# Changes to a minibinder against a mycobacterial alpha/beta hydrolase

The target is an alpha/beta hydrolase fold family protein from Mycobacterium, or possibly one domain of it: MNTVNSKPRTVTFSGAGGITLVADEWNRGLAASADRPTVLMLHGGGQNRFSWKNTGQILADKGFHVVALDSRGHGDSDRAPDADYAVETLTSDVMHVLDAIGRPVIVIGASMGGLTGILVAHRPARKR

The starting binder has 75 residues: MEEKIEKIVKKYGFRLLAYIKEGDNVIIIVSDVKRPERVLVISSNDKIVAGGYKIEIDDRVTKFIKEAKDALKDN

A model of the two together, with the target as the first chain:
Amino acid sequence: MNTVNSKPRTVTFSGAGGITLVADEWNRGLAASADRPTVLMLHGGGQNRFSWKNTGQILADKGFHVVALDSRGHGDSDRAPDADYAVETLTSDVMHVLDAIGRPVIVIGASMGGLTGILVAHRPARKR
Amino acid sequence: MEEKIEKIVKKYGFRLLAYIKEGDNVIIIVSDVKRPERVLVISSNDKIVAGGYKIEIDDRVTKFIKEAKDALKDN
């Protein structure tokens, strides 16, 4: 029995270069459904995953699997080695997260996070 | 506002899955009634970039996005 869980759990993902990325996740274990892709939320520059706390909770209460990610150097995620905050590297971080989620994902992003989401959508398959 | 948005959503053949209002910002998530795996996110705030999943951009979708965004920004 799949149950909507309204409290998030703090989880981690590996990012580009092996750094640890921190996220909040709602409704882990919720069965996939055709009209409920996982929602990945990316904050804007200078912010963190808590910018999406209320939105994430509302989506979770509506039956979505939700992940709100701290980008490298933000919130609880690792800092970028050698200050590598290039948009390509942020995009690679998100690709790692998508691979780990392993389900259909729709991205919602603010400013910087929005650009990253667009770039992820246009990248070739990672193993190619 | 939500009732107005839901009428627009239905007019273009979508189903409203979520309506999220935080202050002046509104985010909606819709699915295509005929192809429910086709999901689209629209925001009143142009600084929030949201995309689609399996959605094909055609004349219907373009018109829907325009009308929905206009309605969201009108209050």

The site includes the target's A34–P37 loop, a helix bearing W52, T55 and L59, nearby F64, and the V105–A110 strand with the helix that follows. The binder meets it with beta strands and a loop. Structures and effects on binding are all computed predictions, so they may be mistaken.

Each variant is compared with the parent, the best design so far, and its changes carry forward only if it ranks better. Residues belong to the binder unless marked as the target's.

1. I20G+P36F alters I20, which rests against target T55, I58 and L59, and P36, which grazes target A34 and D35. The variant ranks worse and cannot be placed confidently. Glycine probably leaves the helix's hydrophobic face uncovered, although P36F may contribute.

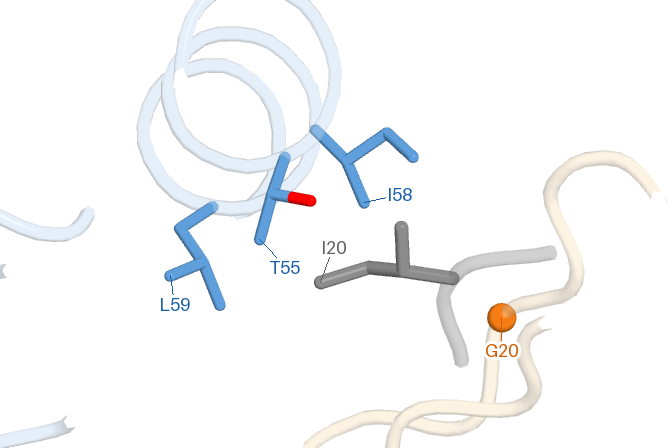
I20G beside target T55, I58 and L59, with the old side chain gray, the new one orange and target residues blue. Dashes in these pictures mark polar contacts in a single prediction; the text goes by what most predictions agree on, which may be fewer bonds.

2. G52L adds a side chain where glycine only brushes target I106. Predicted binding is essentially unchanged. Neighboring G51 gains a backbone hydrogen bond to target V107, but the leucine finds no lasting partner, which may be why its hydrophobic surface earns nothing.

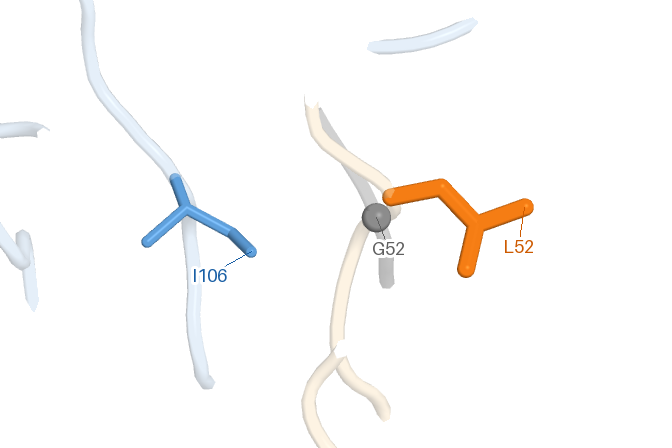
G52L near target I106.

3. L17Y+E22D+S31A changes three strand residues. L17 lies against target D35, R36 and F64, E22 touches target N54 and hydrogen-bonds to target T55, and S31 skims target D35. The predicted effect is negative, and no reliable binding arrangement emerges. The larger, more polar tyrosine may fit poorly, but its effect is not isolated.

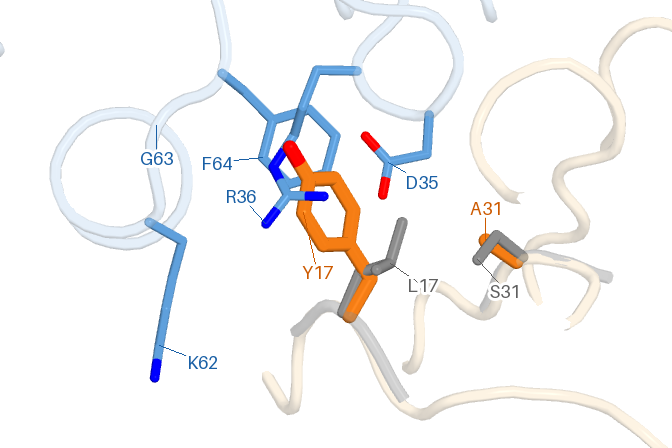
L17Y+S31A laid onto the parent's pose, near target D35, R36 and F64.

4. E22D+I29L+E37K shortens the acid bonded to target T55, reshapes I29 against target L59 and F64, and reverses the charge beside target A34. It ranks level with the parent. D22 still bonds to target T55 and L29 keeps both partners, while K37 loosens its contact. The two conservative changes seem to preserve the chemistry that matters.

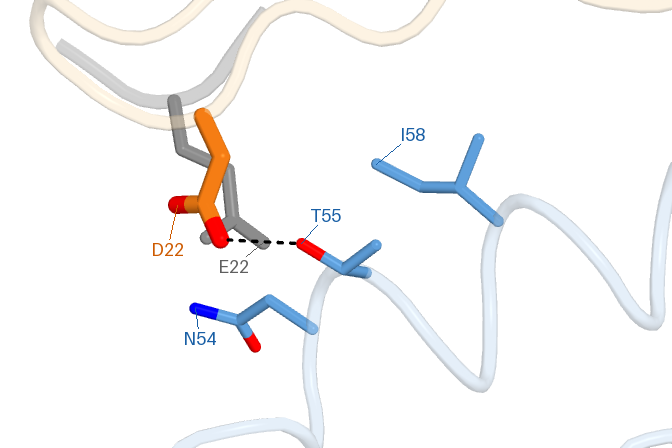
E22D with target N54, T55 and I58.

5. I29F+G52N replaces the isoleucine on target L59 and F64 and the glycine near target I106. The pair is predicted to strengthen binding and becomes the parent. F29 keeps the old partners and also reaches target V39 and I108, N52 meets target I106, and G51 bonds to the target V107 backbone. The aromatic ring plausibly fills hydrophobic space between the target's helix and strands, though either change could supply the gain.

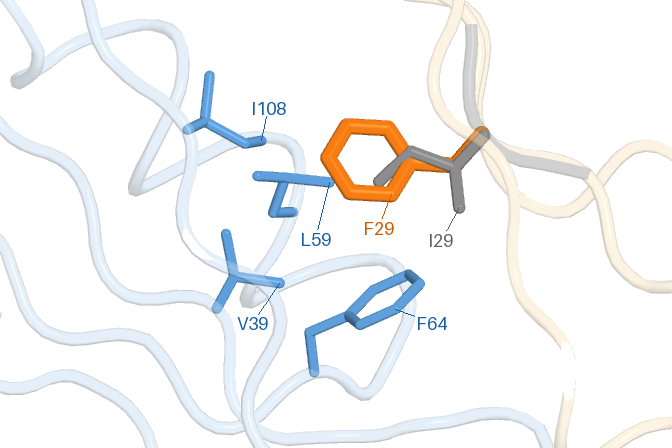
I29F among target V39, L59, F64 and I108.

6. K54L replaces a loop lysine that has no consistent target contact. The ranking stays about the same. L54 settles against target P37 and I106, suitable nonpolar partners, so the contacts alone do not explain the lack of gain.

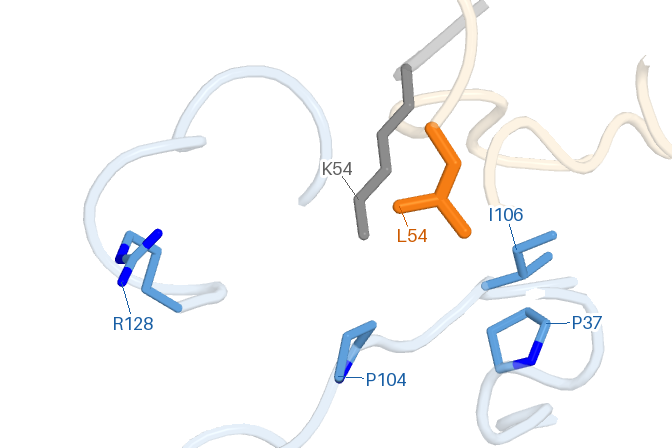
K54L with target P37, P104, I106 and R128.

7. V49I enlarges a residue that touches target G114 and I118 and shares a backbone hydrogen bond with target G109. The predicted effect is neutral. Isoleucine retains all these contacts, suggesting that either beta-branched side chain serves.

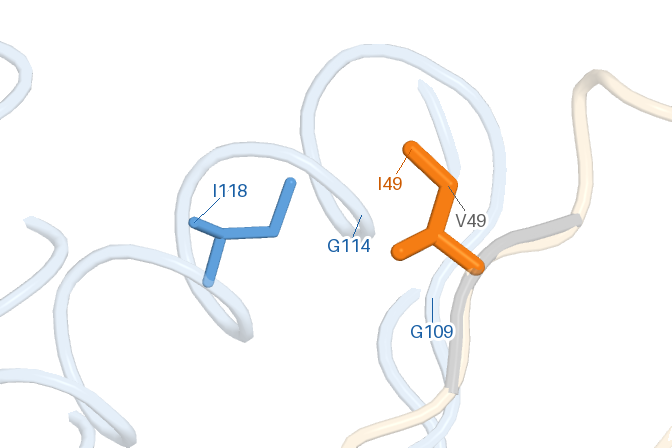
V49I beside target G109, G114 and I118.

8. E22Y+F29R+V41I changes the glutamate bonded to target T55, the ring among target V39, L59, F64 and I108, and the valine against target I106 and I108. Binding is predicted to weaken greatly, with no dependable placement. Burying arginine's charge in a hydrophobic patch is the likeliest cause, though the other changes also add bulk.

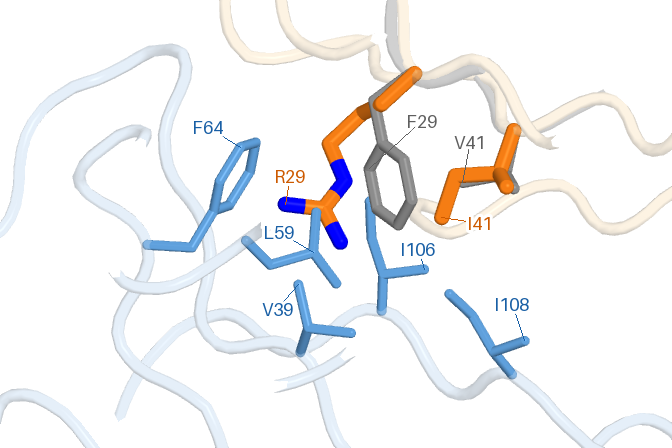
F29R+V41I laid onto the parent's pose, with target V39, L59, F64, I106 and I108.

9. L17A+I48R+A50L alters L17 on target D35, R36 and F64, I48 on target W52, and A50, which grazes target V107 and I108. This variant ranks far worse. A17 keeps only target F64, R48 has no stable partner, and L50 makes only glancing contacts. The binder shifts, and K47 and V49 lose their backbone bonds to target S111 and G109. The original side chains may help hold that backbone pairing in place.

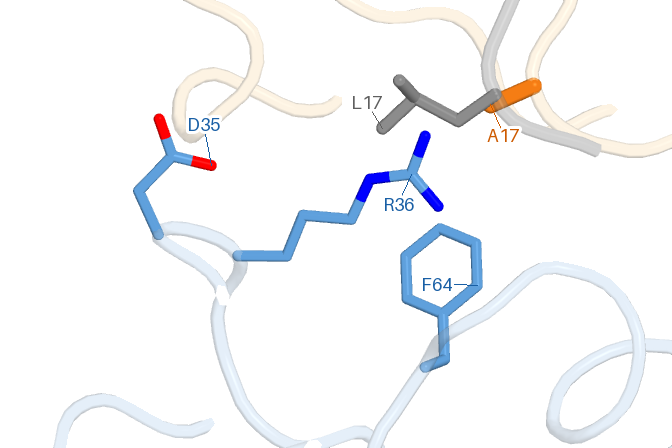
L17A beside target D35, R36 and F64.

10. G51P replaces the glycine whose backbone bonds to target V107. The predicted effect is positive, and this becomes the parent. Proline gives up that bond but nestles against target G117, I118 and A121, while I48 and A50 take over contact with target I108 from F29 and V41. This lone change earns the credit, probably because its ring covers nonpolar helix surface and stiffens the loop.

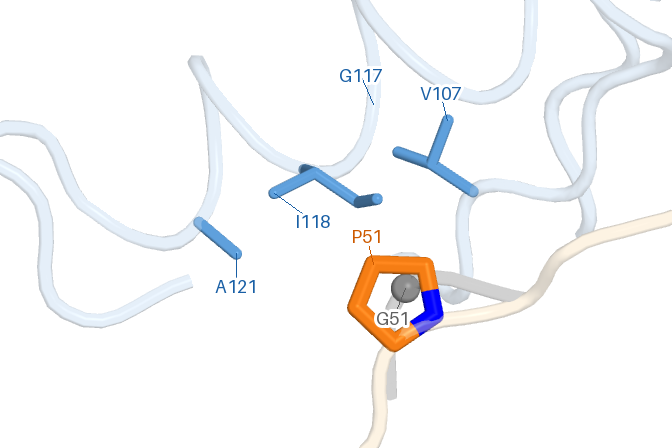
G51P with target V107, G117, I118 and A121.

11. F29Q+Y53D removes two aromatic rings, one against target V39, L59 and F64 and the other against target A121. The variant ranks far worse, and its position on the target is uncertain. Both polar replacements probably suit these hydrophobic surfaces poorly, but their effects cannot be separated.

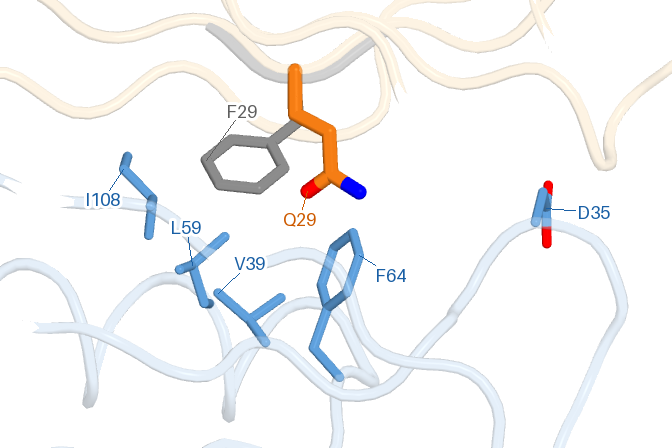
F29Q laid onto the parent's pose, near target V39, L59, F64 and I108.

12. E22H exchanges the glutamate hydrogen-bonded to target N54 and T55. Predicted binding holds steady. Histidine keeps a bond to target T55 and leans against target W52, so ring contact may compensate for the lost polar interactions.

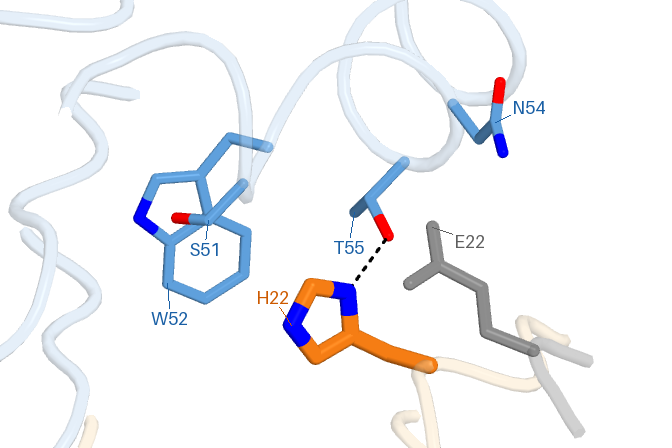
E22H with target S51, W52, N54 and T55.

13. K47S shortens a residue whose backbone pairs with that of target S111. It ranks alongside the parent. The hydrogen bond survives, presumably because it needs no side-chain atoms.

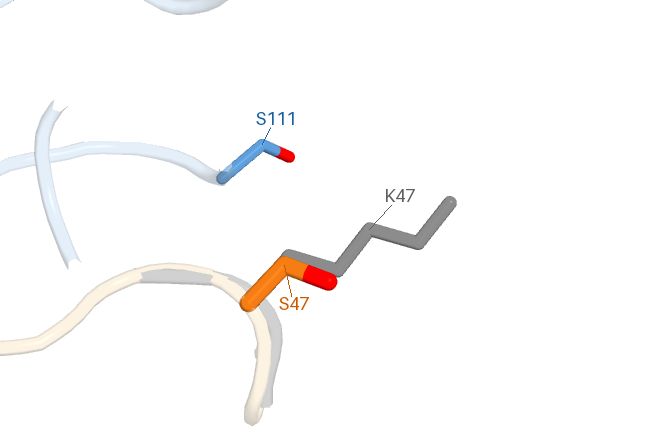
K47S next to target S111.

14. A18D+V41A+A50V changes A18 against target K62, V41 in light contact with target I106 and I108, and A50 against target I108. The predicted effect is strongly negative, and no trustworthy complex emerges. Aspartate might pair with the target lysine, but could instead be costly to bury, while valine at 50 could crowd the target strand.

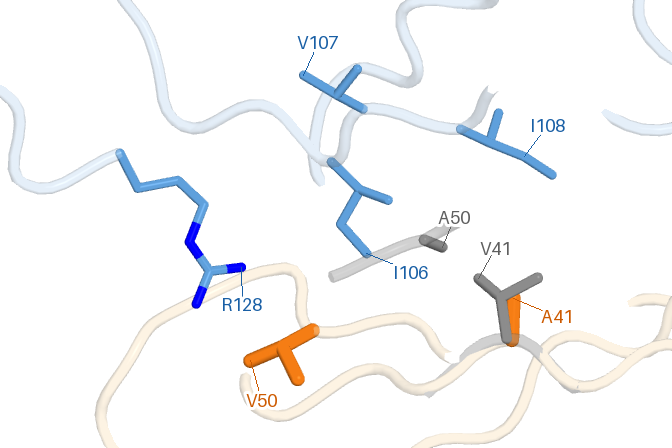
V41A+A50V laid onto the parent's pose, near target I106, V107 and I108.

15. V41A+A50G trims the same two residues near target I106 and I108. No appreciable change in binding is predicted. Both now only skim the target strand. Since V41A is tolerated here, A18D or A50V is the more probable cause of the previous loss.

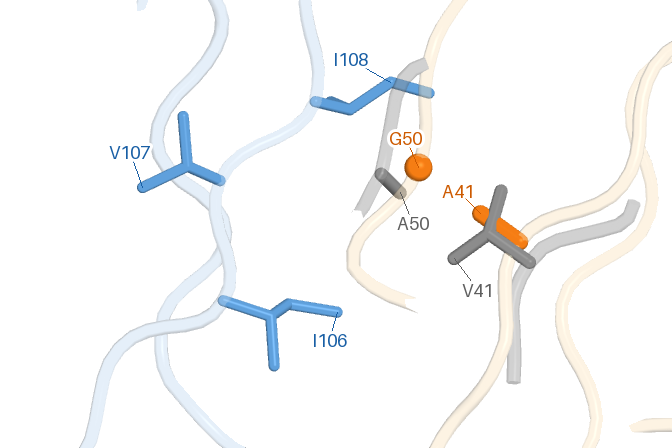
V41A+A50G with target I106, V107 and I108.

16. E22H+V41S+K54L alters E22, bonded to target N54 and T55, V41, grazing target I106 and I108, and K54, which in this parent reaches target K127 and R128. The combination ranks better and becomes the parent. H22 engages target W52 and T55, L54 covers target P37 and I106, and S41 stays in light contact. F29 also extends to target I106 and I108. E22H and K54L were each neutral alone, the latter on an earlier parent, so the gain may come from V41S or from the changes acting together.

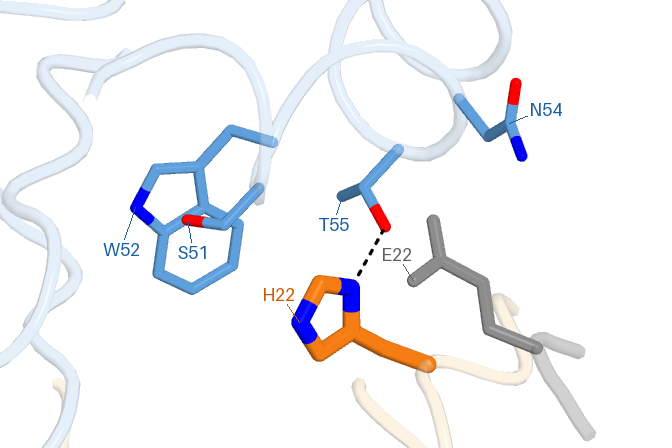
E22H beside target S51, W52, N54 and T55.

17. R15Q+F29L+I48V changes the arginine salt-bridged to target D35, the ring in the central hydrophobic patch, and the isoleucine on target W52 and A110. Binding is predicted to weaken sharply. The salt bridge disappears, L29 retains only target F64, and V48 loses target W52. Lost charge pairing and shorter hydrophobic reach could both contribute.

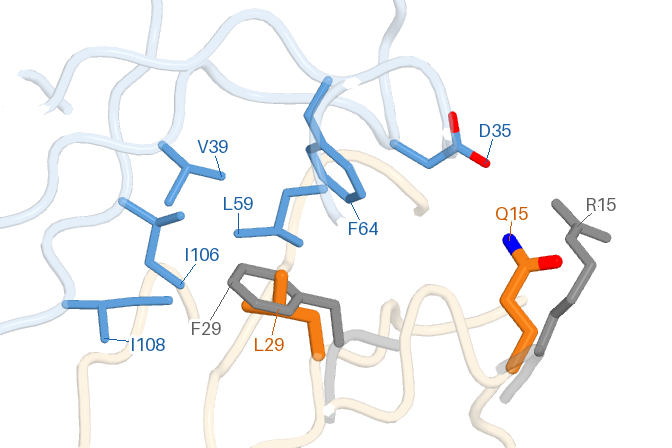
R15Q+F29L with target D35, V39, L59, F64, I106 and I108.

18. V39A+N52R alters the binder's V39, against target D35, P37 and I106, and N52, hydrogen-bonded to the backbone of target V105 and V107. The variant ranks worse. A39 touches only target P37, while R52 keeps the bond to target V105 but merely rests against target V107. Reduced packing, the lost hydrogen bond or both may be responsible.

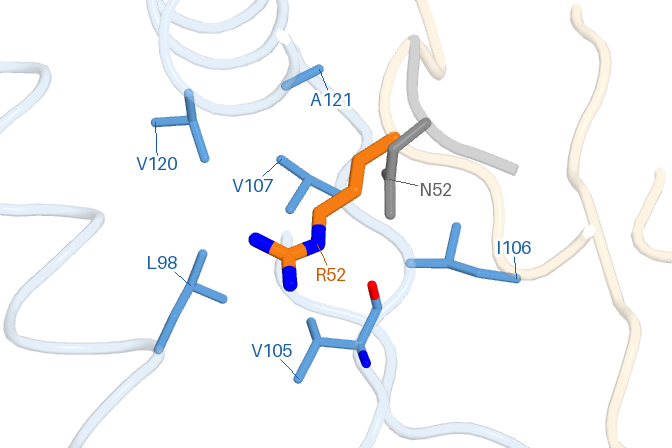
N52R near target V105, I106, V107 and A121.

## What the predictions favor

The best design is variant 16, which carries E22H+I29F+V41S+G51P+G52N+K54L and ranks far better than the start: MEEKIEKIVKKYGFRLLAYIKHGDNVIIFVSDVKRPERVLSISSNDKIVAPNYLIEIDDRVTKFIKEAKDALKDN

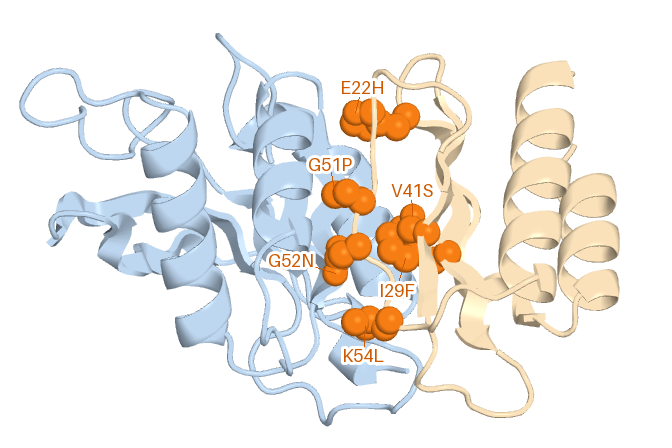
The final complex, with the target pale blue, the binder pale orange and side chains that differ from the start as orange spheres.

The predictions favor broad hydrophobic coverage. Phenylalanine at 29 spans target V39, L59, F64, I106 and I108, supported by aliphatic side chains at binder positions 17, 20, 39, 48 and 54. Proline at 51, the only change to improve the ranking alone, covers the target's G117–A121 helix surface.

Around this core, the favored design has R15 paired with target D35, a hydrogen-bonding side chain at 22 for target T55, and N52 bonded to the target strand's backbone. Positions 47 and 49 bond through their own backbones and tolerate serine and isoleucine, respectively. Small residues suffice at 41 and 50.

The predictions argue against polar or charged residues at 29, new charges at 18, 48 or 53, extra bulk at 50, and trimming the main hydrophobic side chains. These cautions all come from combined changes, so each is an inference about its position.